The target is the DNA-directed RNA polymerase sigma-70 factor from Micromonosporaceae.

Target sequence: MEDVTVDPRRNLAEMDDCDLVAAFDGDPEAVEEFYRRHVRGLTRYVTRVVGDGHDAADLVAAAFLAALESAAGFDPSRGEPVAWLYGIAANLIAGRNRRSGIESRALRRLWGRRPAAPDDYGRVDEQVDARRRGGGPLAELSALPPAEREVVALIVLDDLTVTEAAGVLGIRPATARMRLARARDRFTNRPQEG

Starting minibinder sequence: GPKLTKKERKQGKKDTARAWELFGRAVELHYLLVIDPEGLSEEDLREIEEELERIEEEIDAIIARNPRPSALFAFVIAMVRYYLEAARPLL

Predicted starting complex, target first:
Amino acid sequence: MEDVTVDPRRNLAEMDDCDLVAAFDGDPEAVEEFYRRHVRGLTRYVTRVVGDGHDAADLVAAAFLAALESAAGFDPSRGEPVAWLYGIAANLIAGRNRRSGIESRALRRLWGRRPAAPDDYGRVDEQVDARRRGGGPLAELSALPPAEREVVALIVLDDLTVTEAAGVLGIRPATARMRLARARDRFTNRPQEG
Amino acid sequence: GPKLTKKERKQGKKDTARAWELFGRAVELHYLLVIDPEGLSEEDLREIEEELERIEEEIDAIIARNPRPSALFAFVIAMVRYYLEAARPLL
């Protein structure tokens, strides 16, 4: 198995995310599979936070690149790879917002990518598609106060635990639990939508 | 395994940079197919399909020139392939 030039697809299907990350160095199919599993979810998260679908693909690529570069240091006893990936993305977004996006531009220069002209972007992603279809989780989330919404969205849309969501948001787990409890209370007391 | 020559390292760097450019273009073409598909004419769709085909051909050549890919190279190729595959059903 260690010298197989083409691995069976059943090997990738049997690998959890921890196994994929551990295989990044020697197996391009593991890198591709991890990317394919998470790119849609991470894109939804990044777009939801930055509000600009144009920038989301670049930030998502930067997050996966940073994960690839730090994969040897990933410790599965400290959490799940998906939460680790989201934490990386959250840090890149915070860096983008703080000081002219210096870190984001440096990553683009290093990797040679230039963004497309702004007039080509900016309006549509999977979240917009959900709103156009008239409902679902985004409609219910929009009714929550922002602080509760960001916790609930990470749990419901991104399948993170409350502790993982707290880590991504840079808040204490107790604060995340309180926000989740308040949101649940609002849903319990709301009339059912038809 | 065998060491890369100076010429092979230079070509590998050029190929990686090109793959990053192709990734950016594949993302843009995929976005055009997603953002307002009813706003695209048949000629627009044909032009997008032709460019995606050129990207696919160029990526295949890049892969063939790099039989021992680094993890970074493999990652960039995976991103290009993902957007090519995501675009196909939209055509």

All structures and binding effects described here are computational predictions, not measurements.

Applied to the starting binder, which is the first incumbent, Y to F at position 83 is predicted to strongly disfavor binding. Y83, in helix 3, only grazes target Y35 and A57, yet the variant cannot be placed reliably on the target. The change removes just a hydroxyl, and these sparse contacts do not explain its importance. Y83 is retained.

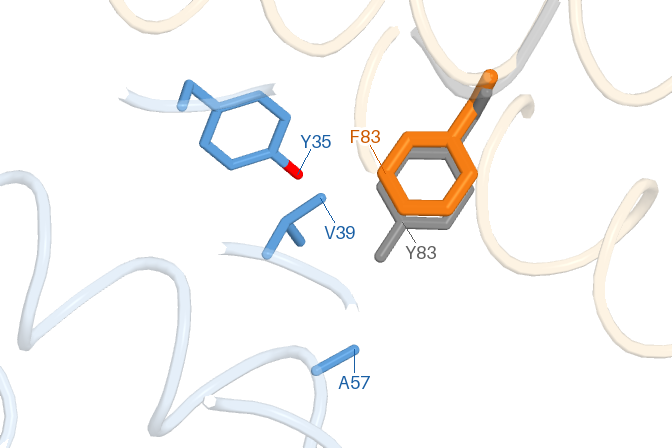
Y to F at position 83, overlaid on the incumbent's pose, with the old side chain in gray, the new one in orange and target Y35, V39 and A57 in blue. The close-ups each come from a single predicted structure, whose polar contacts are dashed; the text follows the consensus of the predictions, so the two can differ.

W to E at position 20 is a large predicted loss for binding. W20, in helix 1, rests against target L65, whereas the E20 variant has no dependable pose. A short, charged side chain is probably a poor substitute for a broad ring over this nonpolar surface. The incumbent stands.

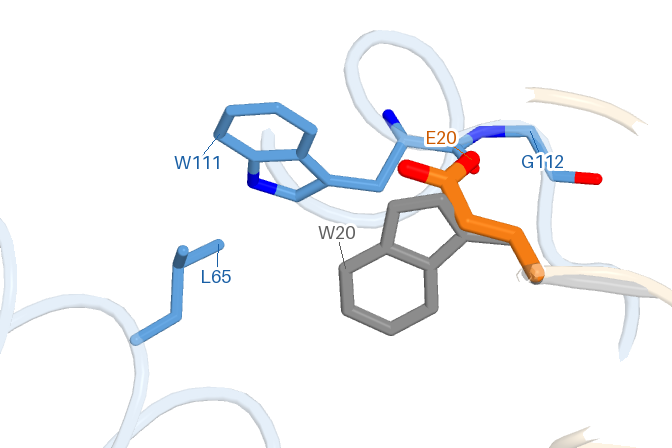
W to E at position 20, overlaid on the incumbent's pose, with target L65, W111 and G112.

V to Q at position 27 probably impairs binding, according to the prediction. V27, in helix 1, lightly touches target A57, and with Q27 the binder's placement becomes uncertain. A longer, polar side chain may fit poorly beside the target's small methyl group. V27 stays.

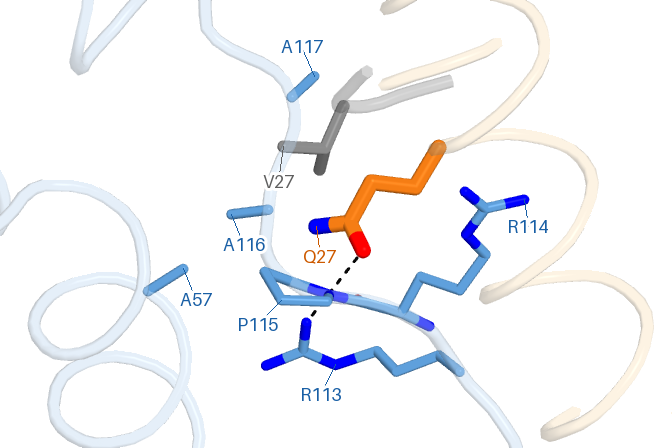
V to Q at position 27, with target A57 and R113 through A117.

The next trial examines Y to R at position 31, and the computed result is a large loss of binding relative to the incumbent. Y31, in helix 1, makes only marginal contact with target D120. Although arginine could in principle pair with that acid, no convincing complex emerges. The aromatic ring may matter, but so slight a contact does not show why. The change is discarded.

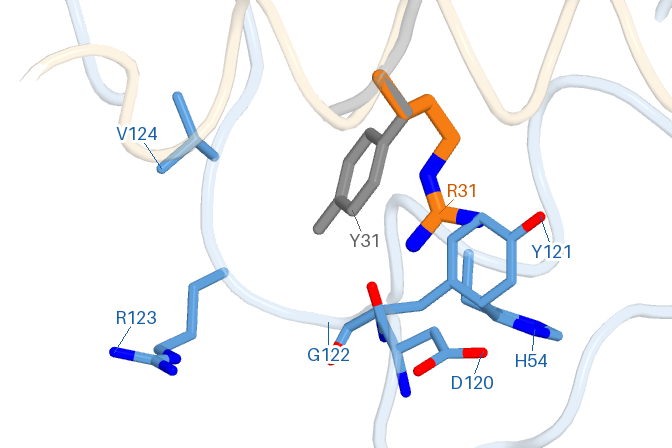
Y to R at position 31, overlaid on the incumbent's pose, with target H54 and D120 through V124.

In silico, F to R at position 23 should raise affinity for the target. F23, in helix 1, lies against target A61, while R23 forms a salt bridge with target D58. Binder W20 takes up contact with A61, and binder A74 and F75 gain contacts with target V31 and F24, respectively. The benefit plausibly comes from adding a charge pair while the neighboring nonpolar surface stays covered. This variant becomes the incumbent.

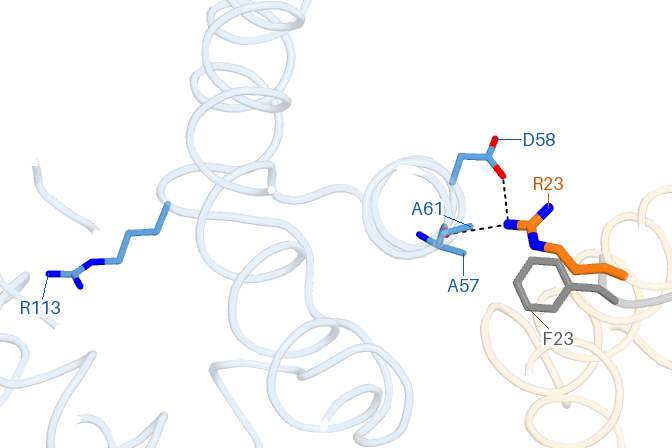
F to R at position 23, with target A57, D58, A61 and R113.

The predicted effect of Y to F at position 82 on binding, judged against the incumbent, is neutral. From helix 3, either ring lies against target Y35, V39 and R40, suggesting that the ring supplies the packing and the hydroxyl adds little. The incumbent keeps Y82.

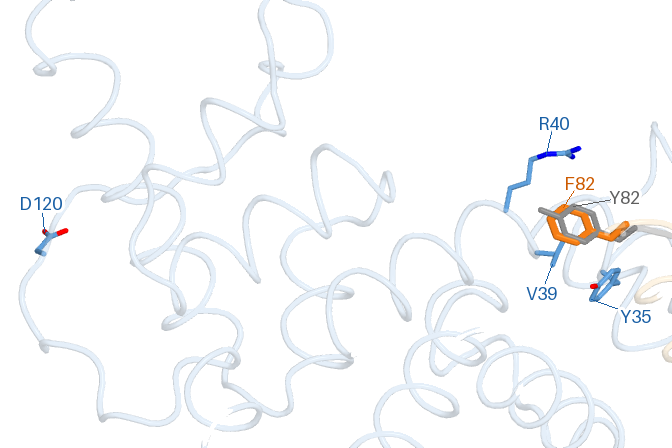
Y to F at position 82, with target Y35, V39, R40 and D120.

Applied to the incumbent, M to Y at position 79 is expected to strongly disfavor binding. M79, in helix 3, fits against target Y35, A61 and L65, and the variant lacks a credible bound arrangement. Flexible methionine can probably conform to a space that a rigid ring with a polar tip cannot. M79 is retained.

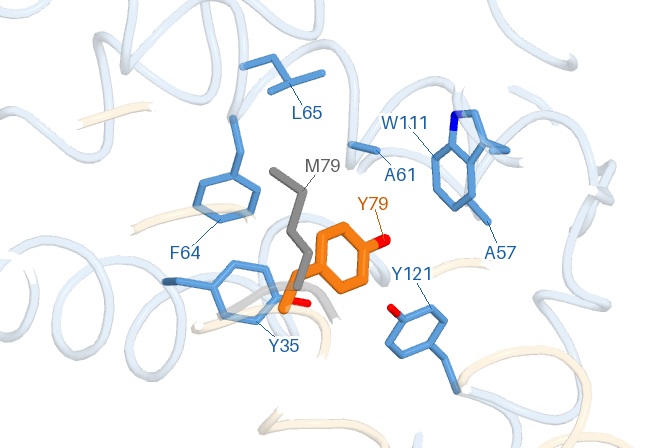
M to Y at position 79, with target Y35, A57, A61, F64 and L65.

Y to E at position 82 is a large loss for modelled binding. Y82 contacts target Y35, V39 and R40, but the E82 variant has no reliable pose, despite the prospect of pairing with R40. A negative charge apparently cannot replace the packing surface that tyrosine and phenylalanine share. The incumbent is unchanged.

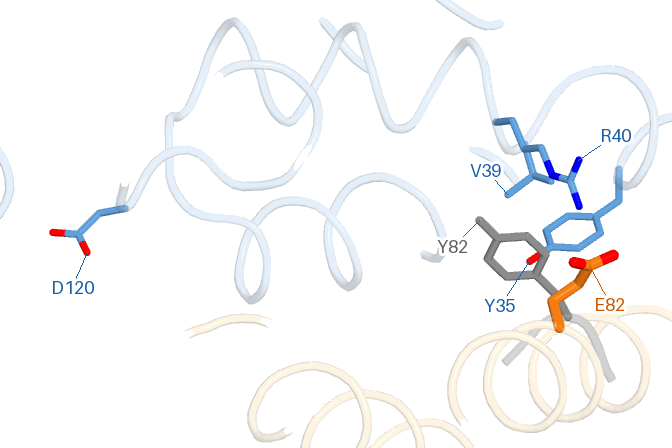
Y to E at position 82, with target Y35, V39, R40 and D120.

A to L at position 71 is predicted to impair binding. A71, in helix 3, touches target L68, whereas L71 meets target D25 and P28 in a shifted pose. Binder A74, F75 and A78 lose their respective contacts with target V31, F24 and Y35. The added bulk seems to displace the helix, costing more than the new contacts return. A71 stays.

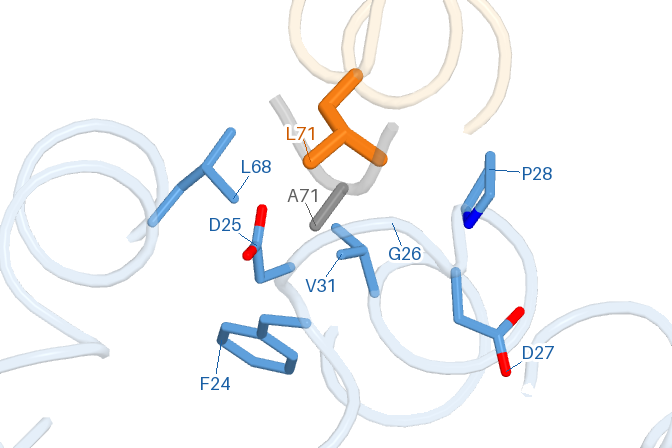
A to L at position 71, with target F24, D25, P28, V31 and L68.

For G to N at position 24, the computed result is a gain in binding over the incumbent. Neither residue, in helix 1, makes a persistent target contact. The pose shifts: binder F75 gains target A61 and L65, binder W20 loses both, and binder A74 loses target V31. The effect is presumably indirect, perhaps because replacing flexible glycine steadies the helix, though the contacts do not establish this. N24 is carried forward with R23.

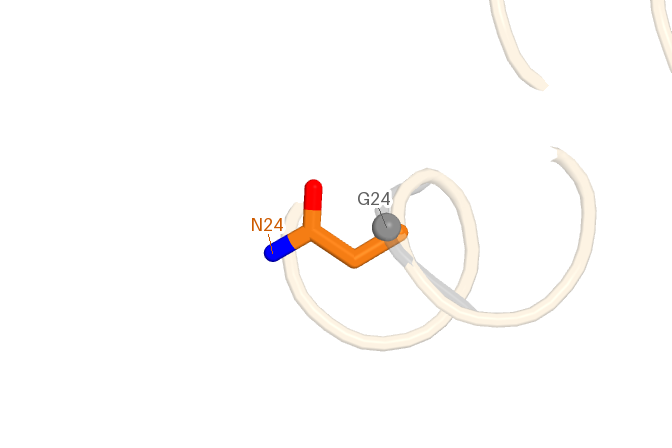
G to N at position 24, with no target residue near enough to be drawn.

In silico, F to L at position 75 should increase affinity. F75, in helix 3, contacts target Y35, A61, F64 and L65. L75 gives up A61, keeps the others and adds target V31 and L68, while binder W20 regains target A61 and L65. The smaller, branched side chain may suit this hydrophobic patch better and leave room for W20. L75 joins the incumbent.

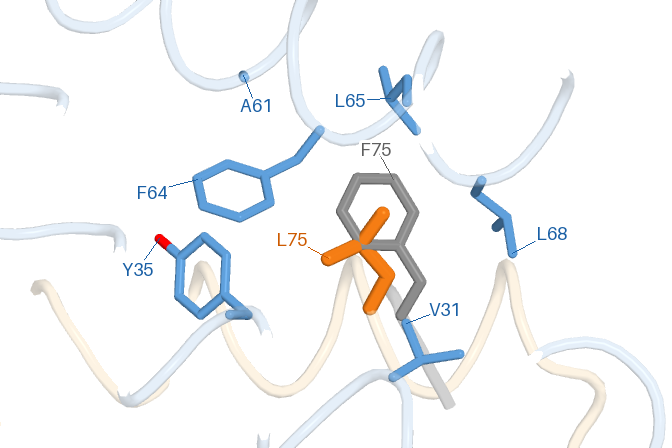
F to L at position 75, with target V31, Y35, A61, F64, L65 and L68.

Judged against the incumbent, Y to W at position 31 has a neutral effect on predicted binding. Y31 now rests against target H54, and W31 keeps that contact while extending to target G53. Either aromatic ring appears adequate beside the histidine, with no evident reward for extra size. Y31 is retained.

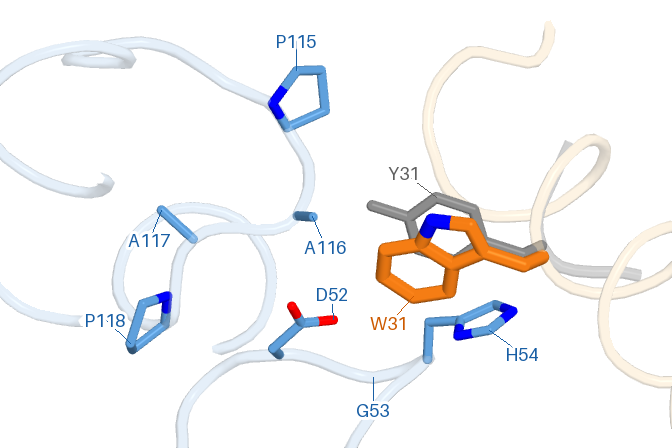
Y to W at position 31, with target D52, G53, H54 and P115 through P118.

Applied to the incumbent, R to L at position 23 disfavors binding in the model. R23 forms a salt bridge with target D58 and a hydrogen bond to the backbone of target A57. L23 can form neither and has no stable target contact, and binder W20 also loses target A61. As with phenylalanine, a nonpolar side chain seems less suited to these polar partners. R23 stays.

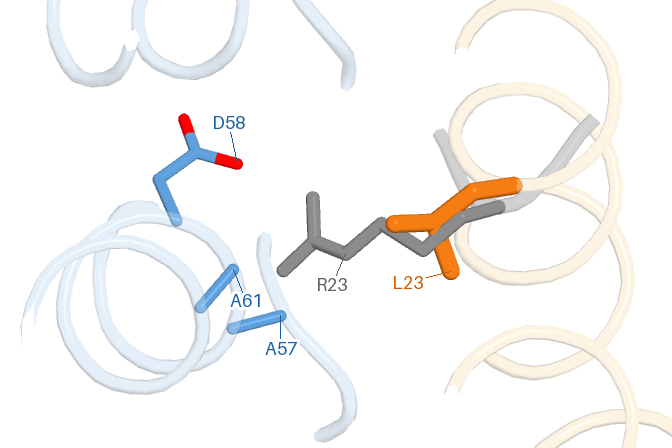
R to L at position 23, with target A57, D58 and A61.

I to W at position 35 is predicted to be binding-neutral. Binder I35, in helix 1, only brushes A116 in a target loop, whereas W35 lies against target V124. The new contact brings no clear advantage, possibly because it is peripheral. The change is not kept.

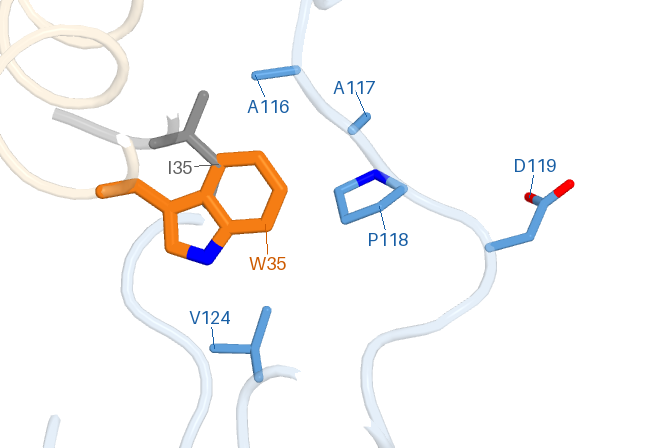
I to W at position 35, with target A116 through D119 and V124.

N to L at position 24 is expected to make no difference to binding. N24 has no lasting target contact, and L24 merely skims target D58. Parity between a polar and a nonpolar residue fits the idea that the earlier gain comes from replacing glycine. The incumbent keeps N24.

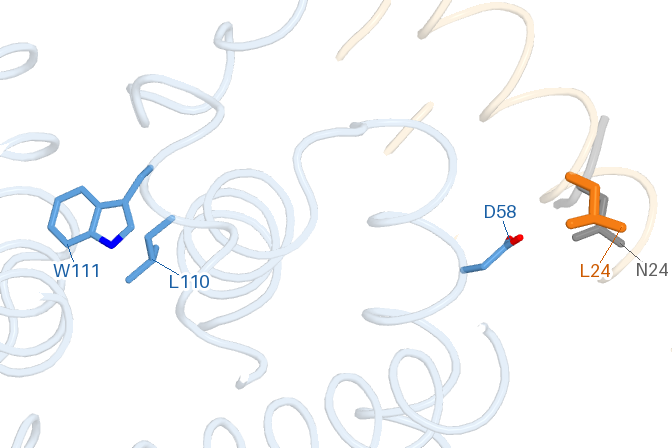
N to L at position 24, with target D58, L110 and W111.

The best design of the series combines F to R at position 23, G to N at position 24 and F to L at position 75. Its predicted binding is far better than that of the starting binder, and its interface is modelled with confidence.

Final minibinder sequence: GPKLTKKERKQGKKDTARAWELRNRAVELHYLLVIDPEGLSEEDLREIEEELERIEEEIDAIIARNPRPSALFALVIAMVRYYLEAARPLL

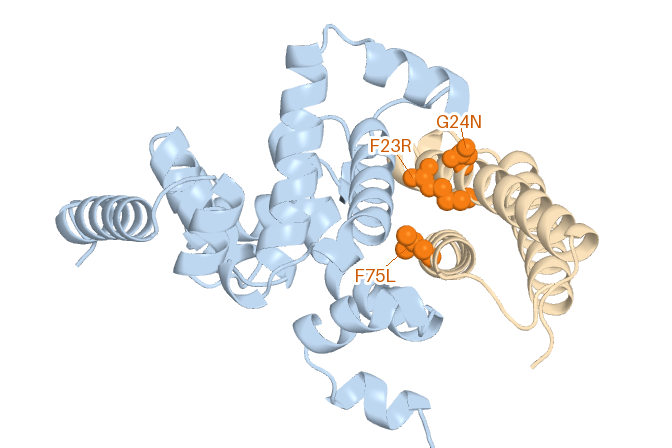
The whole final complex, with the target in pale blue, the binder in pale orange and the side chains that differ from the start as orange spheres.

The predictions favor a binder that covers the target's nonpolar helical surface with helices 1 and 3. In helix 3, they favor leucine at position 75 against target V31, Y35, F64, L65 and L68, flexible methionine at 79 against target Y35 and A61, tyrosine or phenylalanine at 82 against target Y35 and V39, and small alanine at 71 beside target L68. In helix 1, they favor tryptophan at 20 over target A61 and L65, arginine at 23 for target D58 and the A57 backbone, compact valine at 27 against target A57, and tyrosine or tryptophan at 31 beside target H54. Binder position 24 accepts asparagine or leucine, and position 35 isoleucine or tryptophan.

In the binder, the predictions argue against glutamate at 20 or 82, phenylalanine or leucine at 23, glycine at 24, glutamine at 27, arginine at 31, and the bulkier residues tried at 71, 75 and 79. They also favor keeping the hydroxyl of binder Y83, although its target contacts do not reveal why.